Substitutions in a minibinder against a rhodanese domain-containing protein

The target is a rhodanese domain-containing protein from Cytophagia.

Target sequence: MQKNTFTDISLSEMQQLRSNTDTVVVDVRESWEFEEFNEGGINIPLADIRQKRDLLDPFQTIIVICTNGVRSKVAAMDYCRVPEWADKKILHVKGGIIESV

Starting binder sequence: RKELEARIIEEFSRIAAKNPKFYSKFLKLAERHASNDDSIVTIIEEAFFEFADPDDLWDDIIELAELVDEYENQ

Modelled complex:
Amino acid sequence: MQKNTFTDISLSEMQQLRSNTDTVVVDVRESWEFEEFNEGGINIPLADIRQKRDLLDPFQTIIVICTNGVRSKVAAMDYCRVPEWADKKILHVKGGIIESV
Amino acid sequence: RKELEARIIEEFSRIAAKNPKFYSKFLKLAERHASNDDSIVTIIEEAFFEFADPDDLWDDIIELAELVDEYENQ
Repeated sequence: MQKNTFTDISLSEMQQLRSNTDTVVVDVRESWEFEEFNEGGINIPLADIRQKRDLLDPFQTIIVICTNGVRSKVAAMDYCRVPEWADKKILHVKGGIIESV
Repeated sequence: RKELEARIIEEFSRIAAKNPKFYSKFLKLAERHASNDDSIVTIIEEAFFEFADPDDLWDDIIELAELVDEYENQ
């Protein structure tokens, strides 16, 4: 009923889950970081996530990633506080693209 | 890494000085964790997750997250 937490997943699990059309990967790094290399998805820099929430409305599962998990954890927490998204599954790639421990 | 912890404490102090509400919430969190031997970096990270909600603090939380991210990438 009420959803106010996210679930940690691995980079490998992200790659498996993203094949579902109901699922979106959100990379919250800066655009220059995304352009240099990325693991796909859409790029919404952390500072912009509140302004661009509506881009994610069509998806039932939102996977959030950054380089090492720090910025994406902030984004994941913020997404869990969106009341209209209580039914969405919020997943966080722990350790990010570099799989930091 | 110890040098980097000192840098992040210094950078955190500059941000917290600009935003007394964030600093006071951080102090409450640090007080709660004082007895369990947590590092200051861990306490700062937990402050992000406690305070990511307040609209007044969102820009400051973003800035601190970027500083912690920089620390973790070195």

All structures and changes in binding here are computed predictions, not laboratory measurements.

1. What happens with F to Q at position 49 and D to S at position 69? Binder F49, in helix 3, lies against target K73 and M77. Binder D69, in helix 4, contacts target N68 and V70 and salt-bridges R71, but sits near the like-charged E33. Result: Predicted binding is improved, and this candidate becomes the template, the best design so far and the base for further substitutions. Q49 only grazes its partners, while S69 gives up the salt bridge and adds a backbone hydrogen bond to target N68. Relief of charge repulsion may contribute.

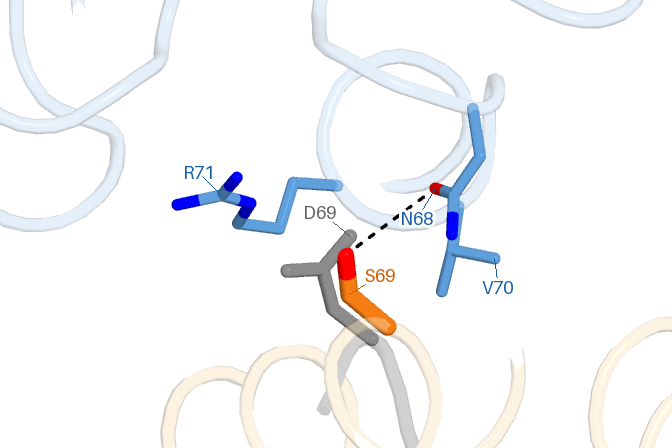
D to S at position 69 beside target N68, V70 and R71, with the old side chain gray, the new one orange and target residues blue. These views use one predicted model apiece and draw its polar contacts as dashes; the text counts only contacts that most of the models share.

2. What about Q to Y at position 49 with I to V at position 62? Q49 skims target K73 and M77, and I62, in helix 4, rests on target L46 and A47. Result: The candidate ranks far better and becomes the template. Y49 lies against target K73 and V74 and makes a backbone hydrogen bond to R81. V62 keeps the same partners, which binder W58 now reaches too. The ring probably restores packing, and the smaller valine may let W58 settle closer.

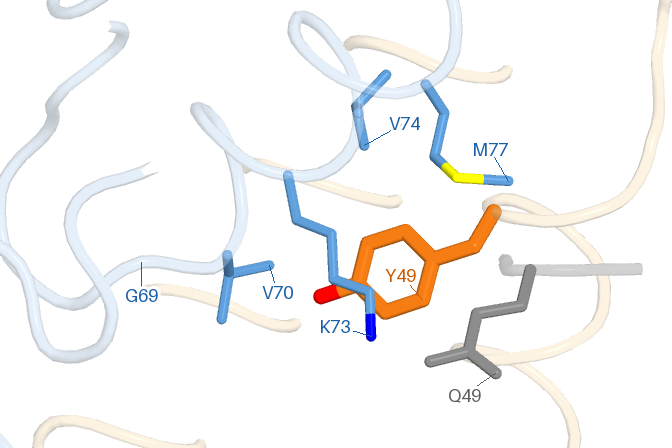
Q to Y at position 49, near target K73, V74 and M77.

3. How do F to L at position 51, P to M at position 54 and E to L at position 72 fare? F51 in helix 3 brushes target R81, loop residue P54 brushes target R50, and E72 in helix 4 leans on target V70. Result: Computed binding goes down. L51 and M54 hold no lasting contact, and L72 only skims the target. Binder Y49 gains target M77 but loses V74 and R81, losses that may outweigh a new salt bridge from binder E45 to target K73.

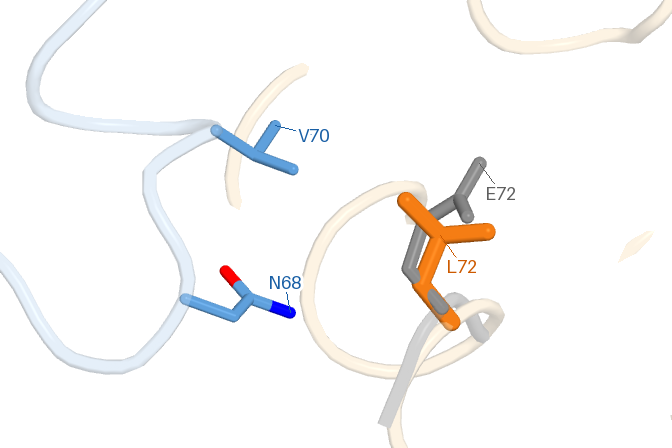
E to L at position 72, near target N68 and V70.

4. What follows from E to D at position 66 and S to E at position 69, both in helix 4? E66 sits near the like-charged target E30, while S69 hydrogen-bonds to target N68 and touches V70. Result: Predicted binding is greatly reduced. D66 grazes target R71. E69 salt-bridges that arginine but loses the hydrogen bonds to target N68 and brings negative charge near E33, probably a poor trade.

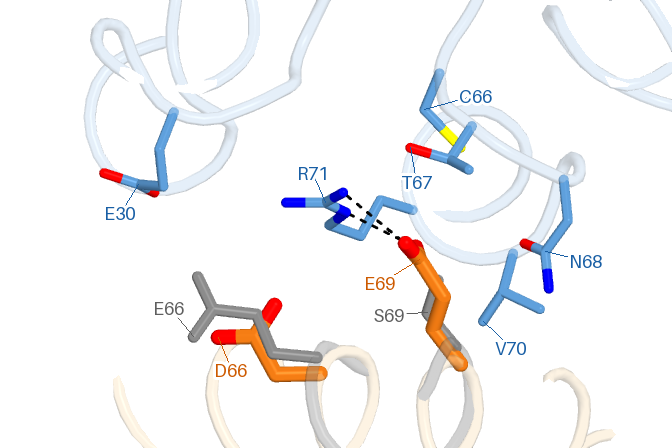
S to E at position 69 and E to D at position 66, near target E30, N68 and R71.

5. What of E to L at position 45, E to K at position 50 and E to F at position 66? In helix 3, E45 grazes target V70 and E50 grazes target M77 and R81; E66 neighbors target E30. Result: This candidate ranks worse. L45 reaches target V74 and F66 lies on target R71, but binder M77-facing Y49 leaves target K73 and V74, and binder F48 leaves V74 too. The new packing may displace more useful contacts.

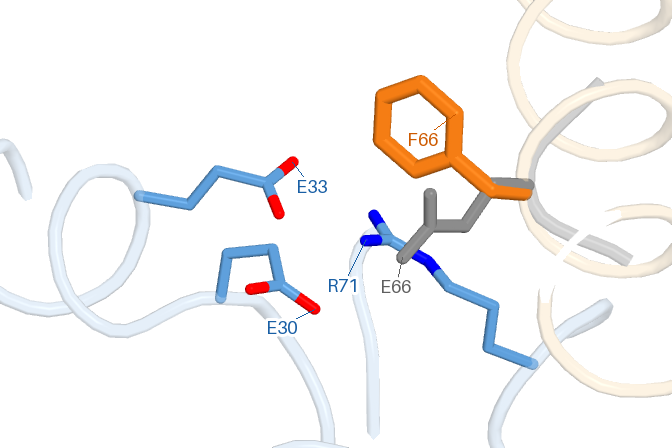
E to F at position 66, near target E30, E33 and R71.

6. How about E to N at position 45 and E to L at position 50? Both glutamates make only light contact, E45 with target V70 and E50 with target M77 and R81. Result: Computed binding goes down sharply. N45 skims target K73 and M77, and L50 has no stable partner. Binder Y49 again loses its packing against target K73 and V74, suggesting an indirect cost.

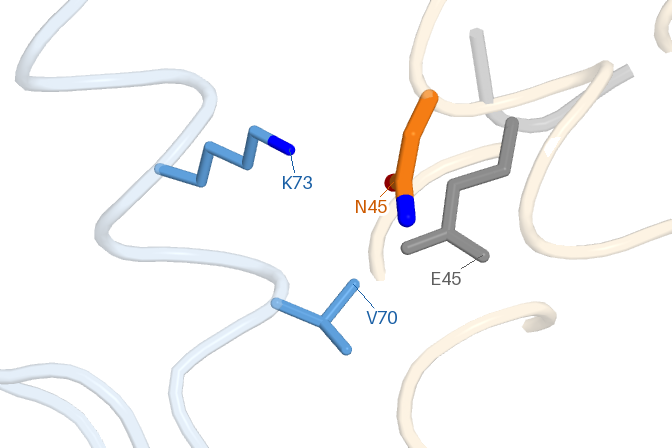
E to N at position 45, near target V70 and K73.

7. What does S to E at position 69 do alongside E to D at position 72? Both old residues touch target V70, and S69 hydrogen-bonds to target N68. Result: This is a far poorer predicted binder. D72 makes only glancing contact. E69 gains hydrogen bonds to target T67 and R71 and a salt bridge to R71, but no longer hydrogen-bonds to N68. Both candidates with E69 share that loss, a plausible cause, though neither isolates it.

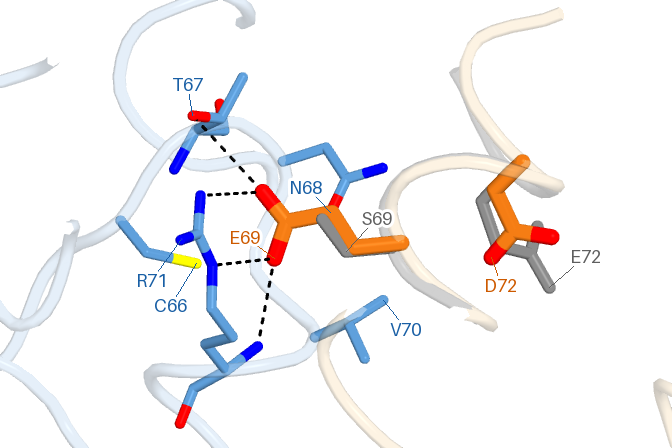
S to E at position 69 and E to D at position 72, near target T67, N68, V70 and R71.

8. What comes of F to M at position 48 and E to S at position 66? F48, in helix 3, rests on target V74, and E66 lies near target E30. Result: Computed binding goes up, and both substitutions enter the template. M48 keeps the contact with target V74, while S66 brushes target R71. Removing a repulsive charge may help, as may methionine's flexibility.

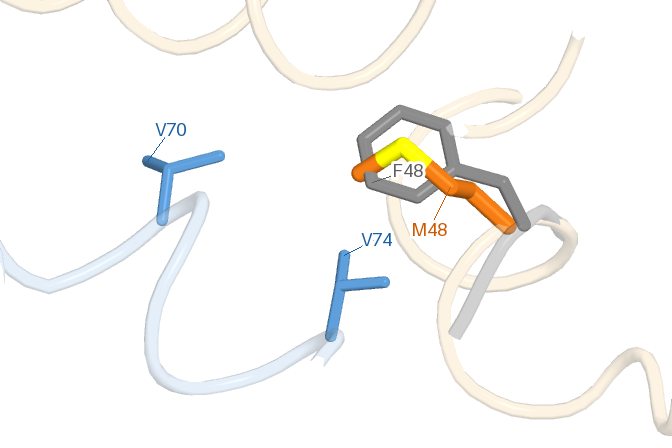
F to M at position 48, near target V70 and V74.

9. What happens with F to D at position 51 and W to Y at position 58? F51 makes a backbone hydrogen bond to target R81. W58, in helix 4, nestles among target L46, A47, I49, R50, V74 and D78 and hydrogen-bonds to the L46 backbone. Result: The candidate ranks far worse. It cannot be placed reliably on the target, so its contacts are unknown. Tyrosine may be too small for the tryptophan's site, though the new aspartate could also matter.

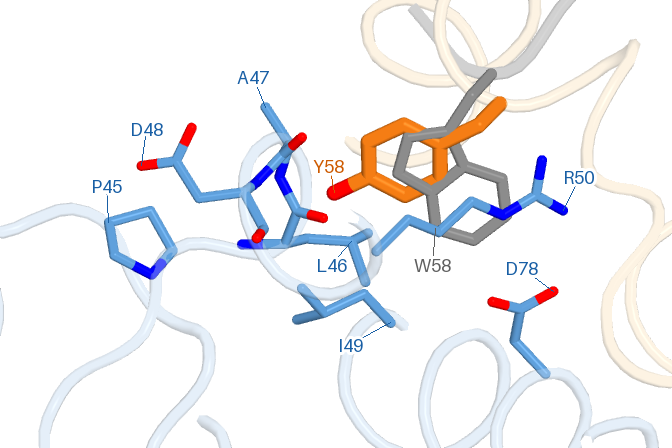
W to Y at position 58, laid onto the earlier design's pose, near target L46, I49, R50 and D78.

10. How do A to V at position 65 and N to D at position 73 fare? Both sit in helix 4, A65 lightly touching target L46, V70, R71 and V74, and N73 skimming target T67, N68 and I98. Result: Predicted binding is reduced. V65 presses more fully on the same neighbors, and D73 hydrogen-bonds to target N68. These added contacts do not explain the decline.

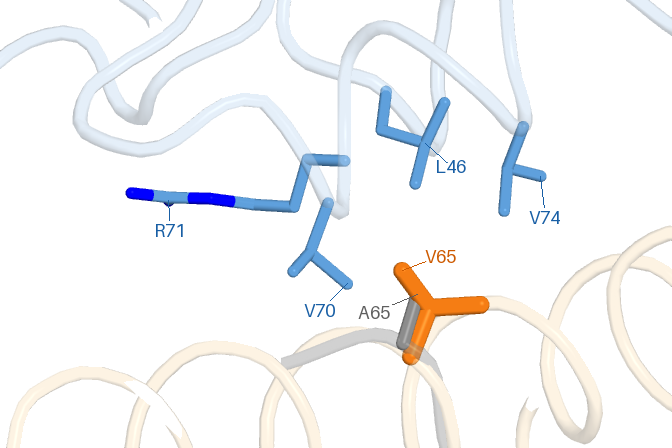
A to V at position 65, near target L46, V70, R71 and V74.

11. What about F to A at position 12, A to V at position 52 and D to G at position 53? F12, in helix 1, has no lasting target contact. In the loop, A52 meets target R81, and D53 holds target R50 by a salt bridge and a backbone hydrogen bond. Result: The set is predicted to boost binding and joins the template. V52 fits against target V74, M77 and D78, while G53 keeps only the backbone bond. Valine's broader packing may outweigh the loss of the salt bridge and of hydrogen bonds from binder F51 and W58.

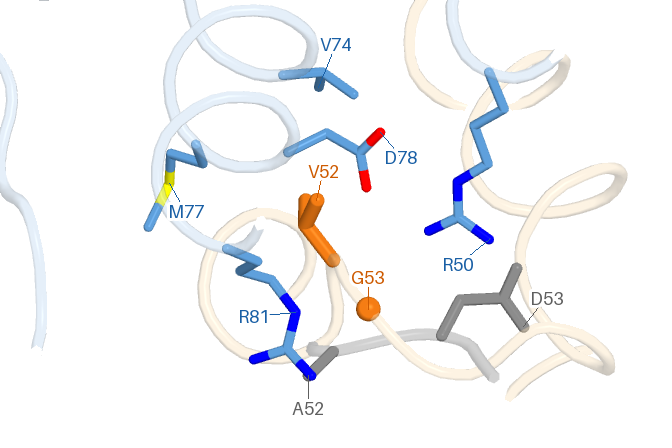
A to V at position 52 and D to G at position 53, near target R50, V74, M77, D78 and R81.

12. What follows from V to W at position 62 and V to F at position 68? In helix 4, V62 sits against target L46 and A47, and V68 against target V70. Result: Computed binding goes down steeply. No dependable arrangement of the complex emerges. One or both rings may be too bulky for the spaces valine occupies.

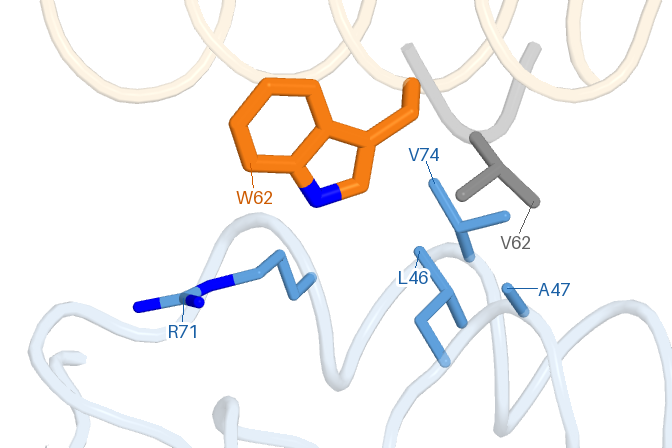
V to W at position 62, near target L46, A47, R71 and V74.

13. What of E to Y at position 45, M to Y at position 48 and P to A at position 54? M48 rests on target V74, while E45 and P54 brush target V70 and R50, respectively. Result: The candidate ranks far worse. Y45 settles on target V70, but Y48 only grazes the surface, A54 has no stable contact, and binder W58 loses target L46. The added rings may disturb the central packing.

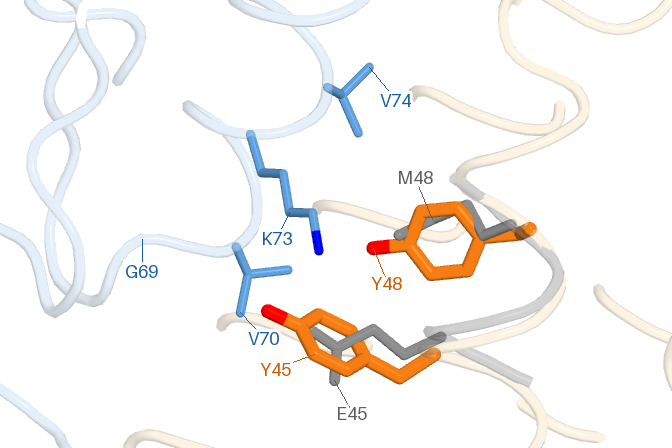
M to Y at position 48 and E to Y at position 45, near target V70, K73 and V74.

14. How about D to G at position 37 with N to S at position 73? Loop residue D37 has no regular target partner, and N73 skims target T67, N68 and I98. Result: The pair is predicted to diminish binding. S73 hydrogen-bonds to target N68, and binder V52 and W58 gain contacts, so the interface offers no clear explanation.

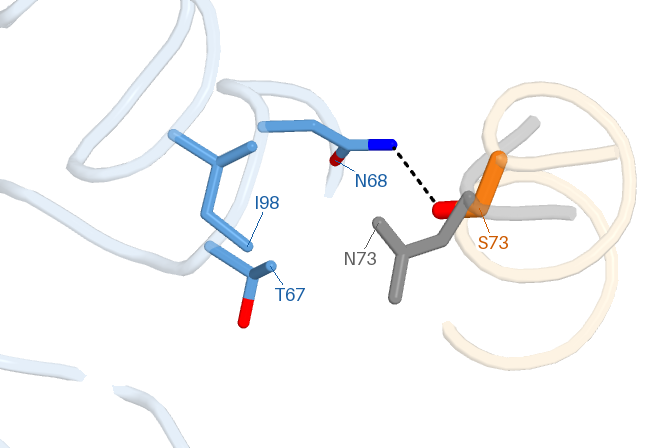
N to S at position 73, near target T67, N68 and I98.

15. What comes of E to K at position 45, Y to E at position 49 and E to D at position 72? Y49 covers target K73, V74 and M77, and both glutamates graze target V70. Result: This is a poorer predicted binder. K45 still grazes target V70, and D72 leans on it. E49 salt-bridges target K73 but leaves V74 and M77, and binder V52 shifts from target M77 and D78 to R81. A charge pair seems not to replace the ring's nonpolar coverage.

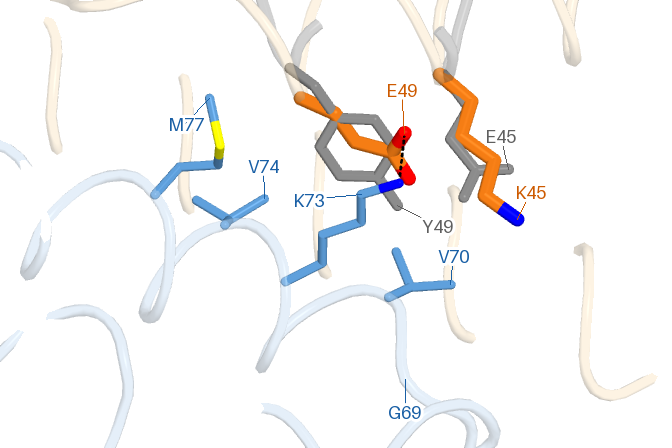
Y to E at position 49 and E to K at position 45, near target V70, K73, V74 and M77.

16. What do E to N at position 72 and N to S at position 73 do? Both old residues lie near the binder's end, in loose contact around target N68. Result: Predicted binding is reduced. N72 brushes target N68, V70 and E99, and S73 brushes target N68. Contacts this faint, before and after, leave the cause unclear.

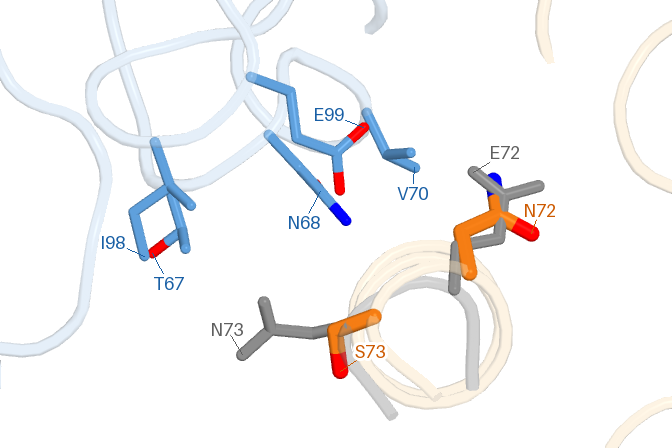
E to N at position 72 and N to S at position 73, near target N68, V70, I98 and E99.

17. How do G to Q at position 53, W to T at position 58 and N to I at position 73 fare? G53 makes a backbone hydrogen bond to target R50, W58 spans target L46, I49, R50, V74 and D78, and N73 skims target T67, N68 and I98. Result: Computed binding goes down a long way. I73 lies against target T67 and N68, but Q53 loses the backbone bond and T58 holds no lasting contact. Threonine is probably too small to fill the tryptophan's site.

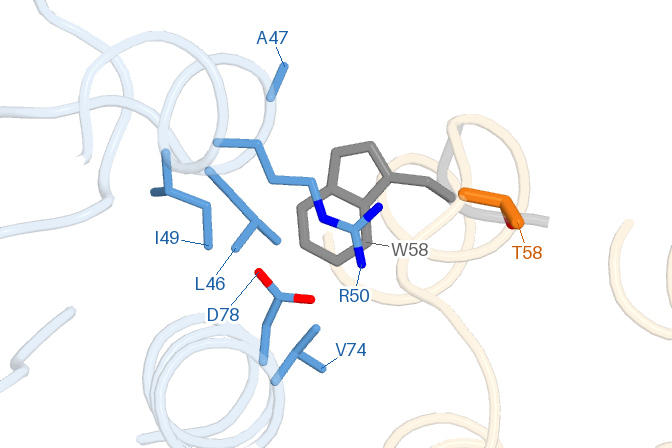
W to T at position 58, near target L46, I49, R50, V74 and D78.

18. What about L to E at position 27 and D to K at position 38? Neither L27, in helix 2, nor loop residue D38 consistently touches the target. Result: Predicted binding is essentially unchanged, and the template stays. The new residues also remain out of contact, which likely explains why their charges matter little.

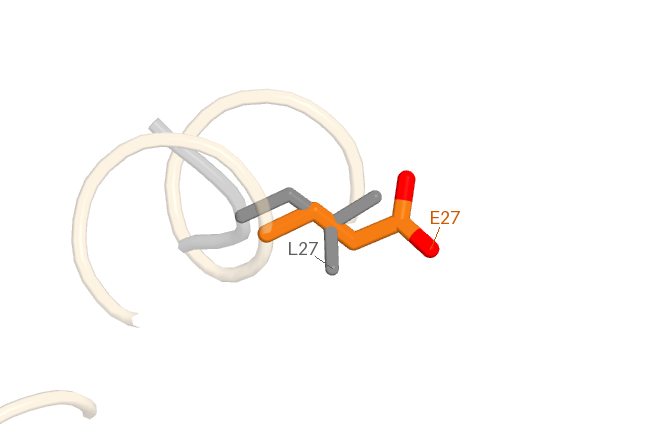
L to E at position 27, with no target residue near enough to draw.

19. What happens with A to R at position 65 and N to D at position 73? A65 lightly meets target L46, V70, R71 and V74, and N73 grazes target T67, N68 and I98. Result: The candidate ranks far worse, and its placement on the target is uncertain. Arginine may crowd this site and repel target R71. Both larger residues tried at position 65 come with binder D73, however, so the effects cannot be separated.

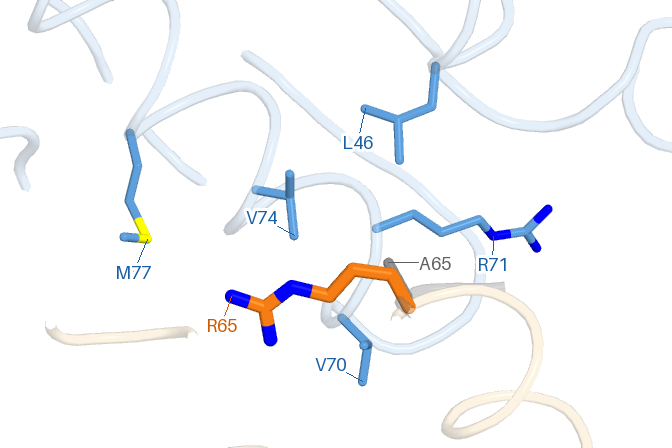
A to R at position 65, near target L46, V70, R71 and V74.

The best design overall is candidate 11, which builds on candidates 1, 2 and 8. It ranks far better than the start, and its interface is predicted with confidence.

Final binder sequence: RKELEARIIEEASRIAAKNPKFYSKFLKLAERHASNDDSIVTIIEEAMYEFVGPDDLWDDIVELASLVSEYENQ

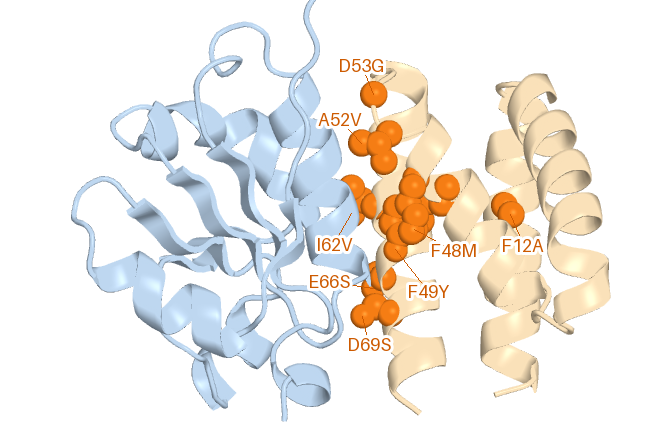
The final complex, with the target pale blue, the binder pale orange and side chains that differ from the start as orange spheres.

What does this target want from a binder? Because the substitutions come in groups, individual roles are inferred. The predictions favor tryptophan at position 58, spanning target L46, I49, R50, V74 and D78. Around it they favor nonpolar coverage of target V74 and M77, supplied by methionine at 48, a tyrosine ring at 49, valine at 52 and isoleucine at 61. Compact side chains suit the neighboring face of helix 4: valine at 62 against target L46 and A47, alanine at 65, and valine at 68 against target V70. The favored polar contacts come from a small, neutral serine at 69 hydrogen-bonding to target N68, and from binder G53 and D55, which hold target R50 by a backbone hydrogen bond and a salt bridge.

The predictions disfavor smaller residues at 58, bulky ones at 62, 65 and 68, acidic ones at 66 and 69 near target E30 and E33, and changes that pull binder Y49 off target V74. Extra salt bridges or hydrogen bonds at the edge do not reliably improve predicted binding.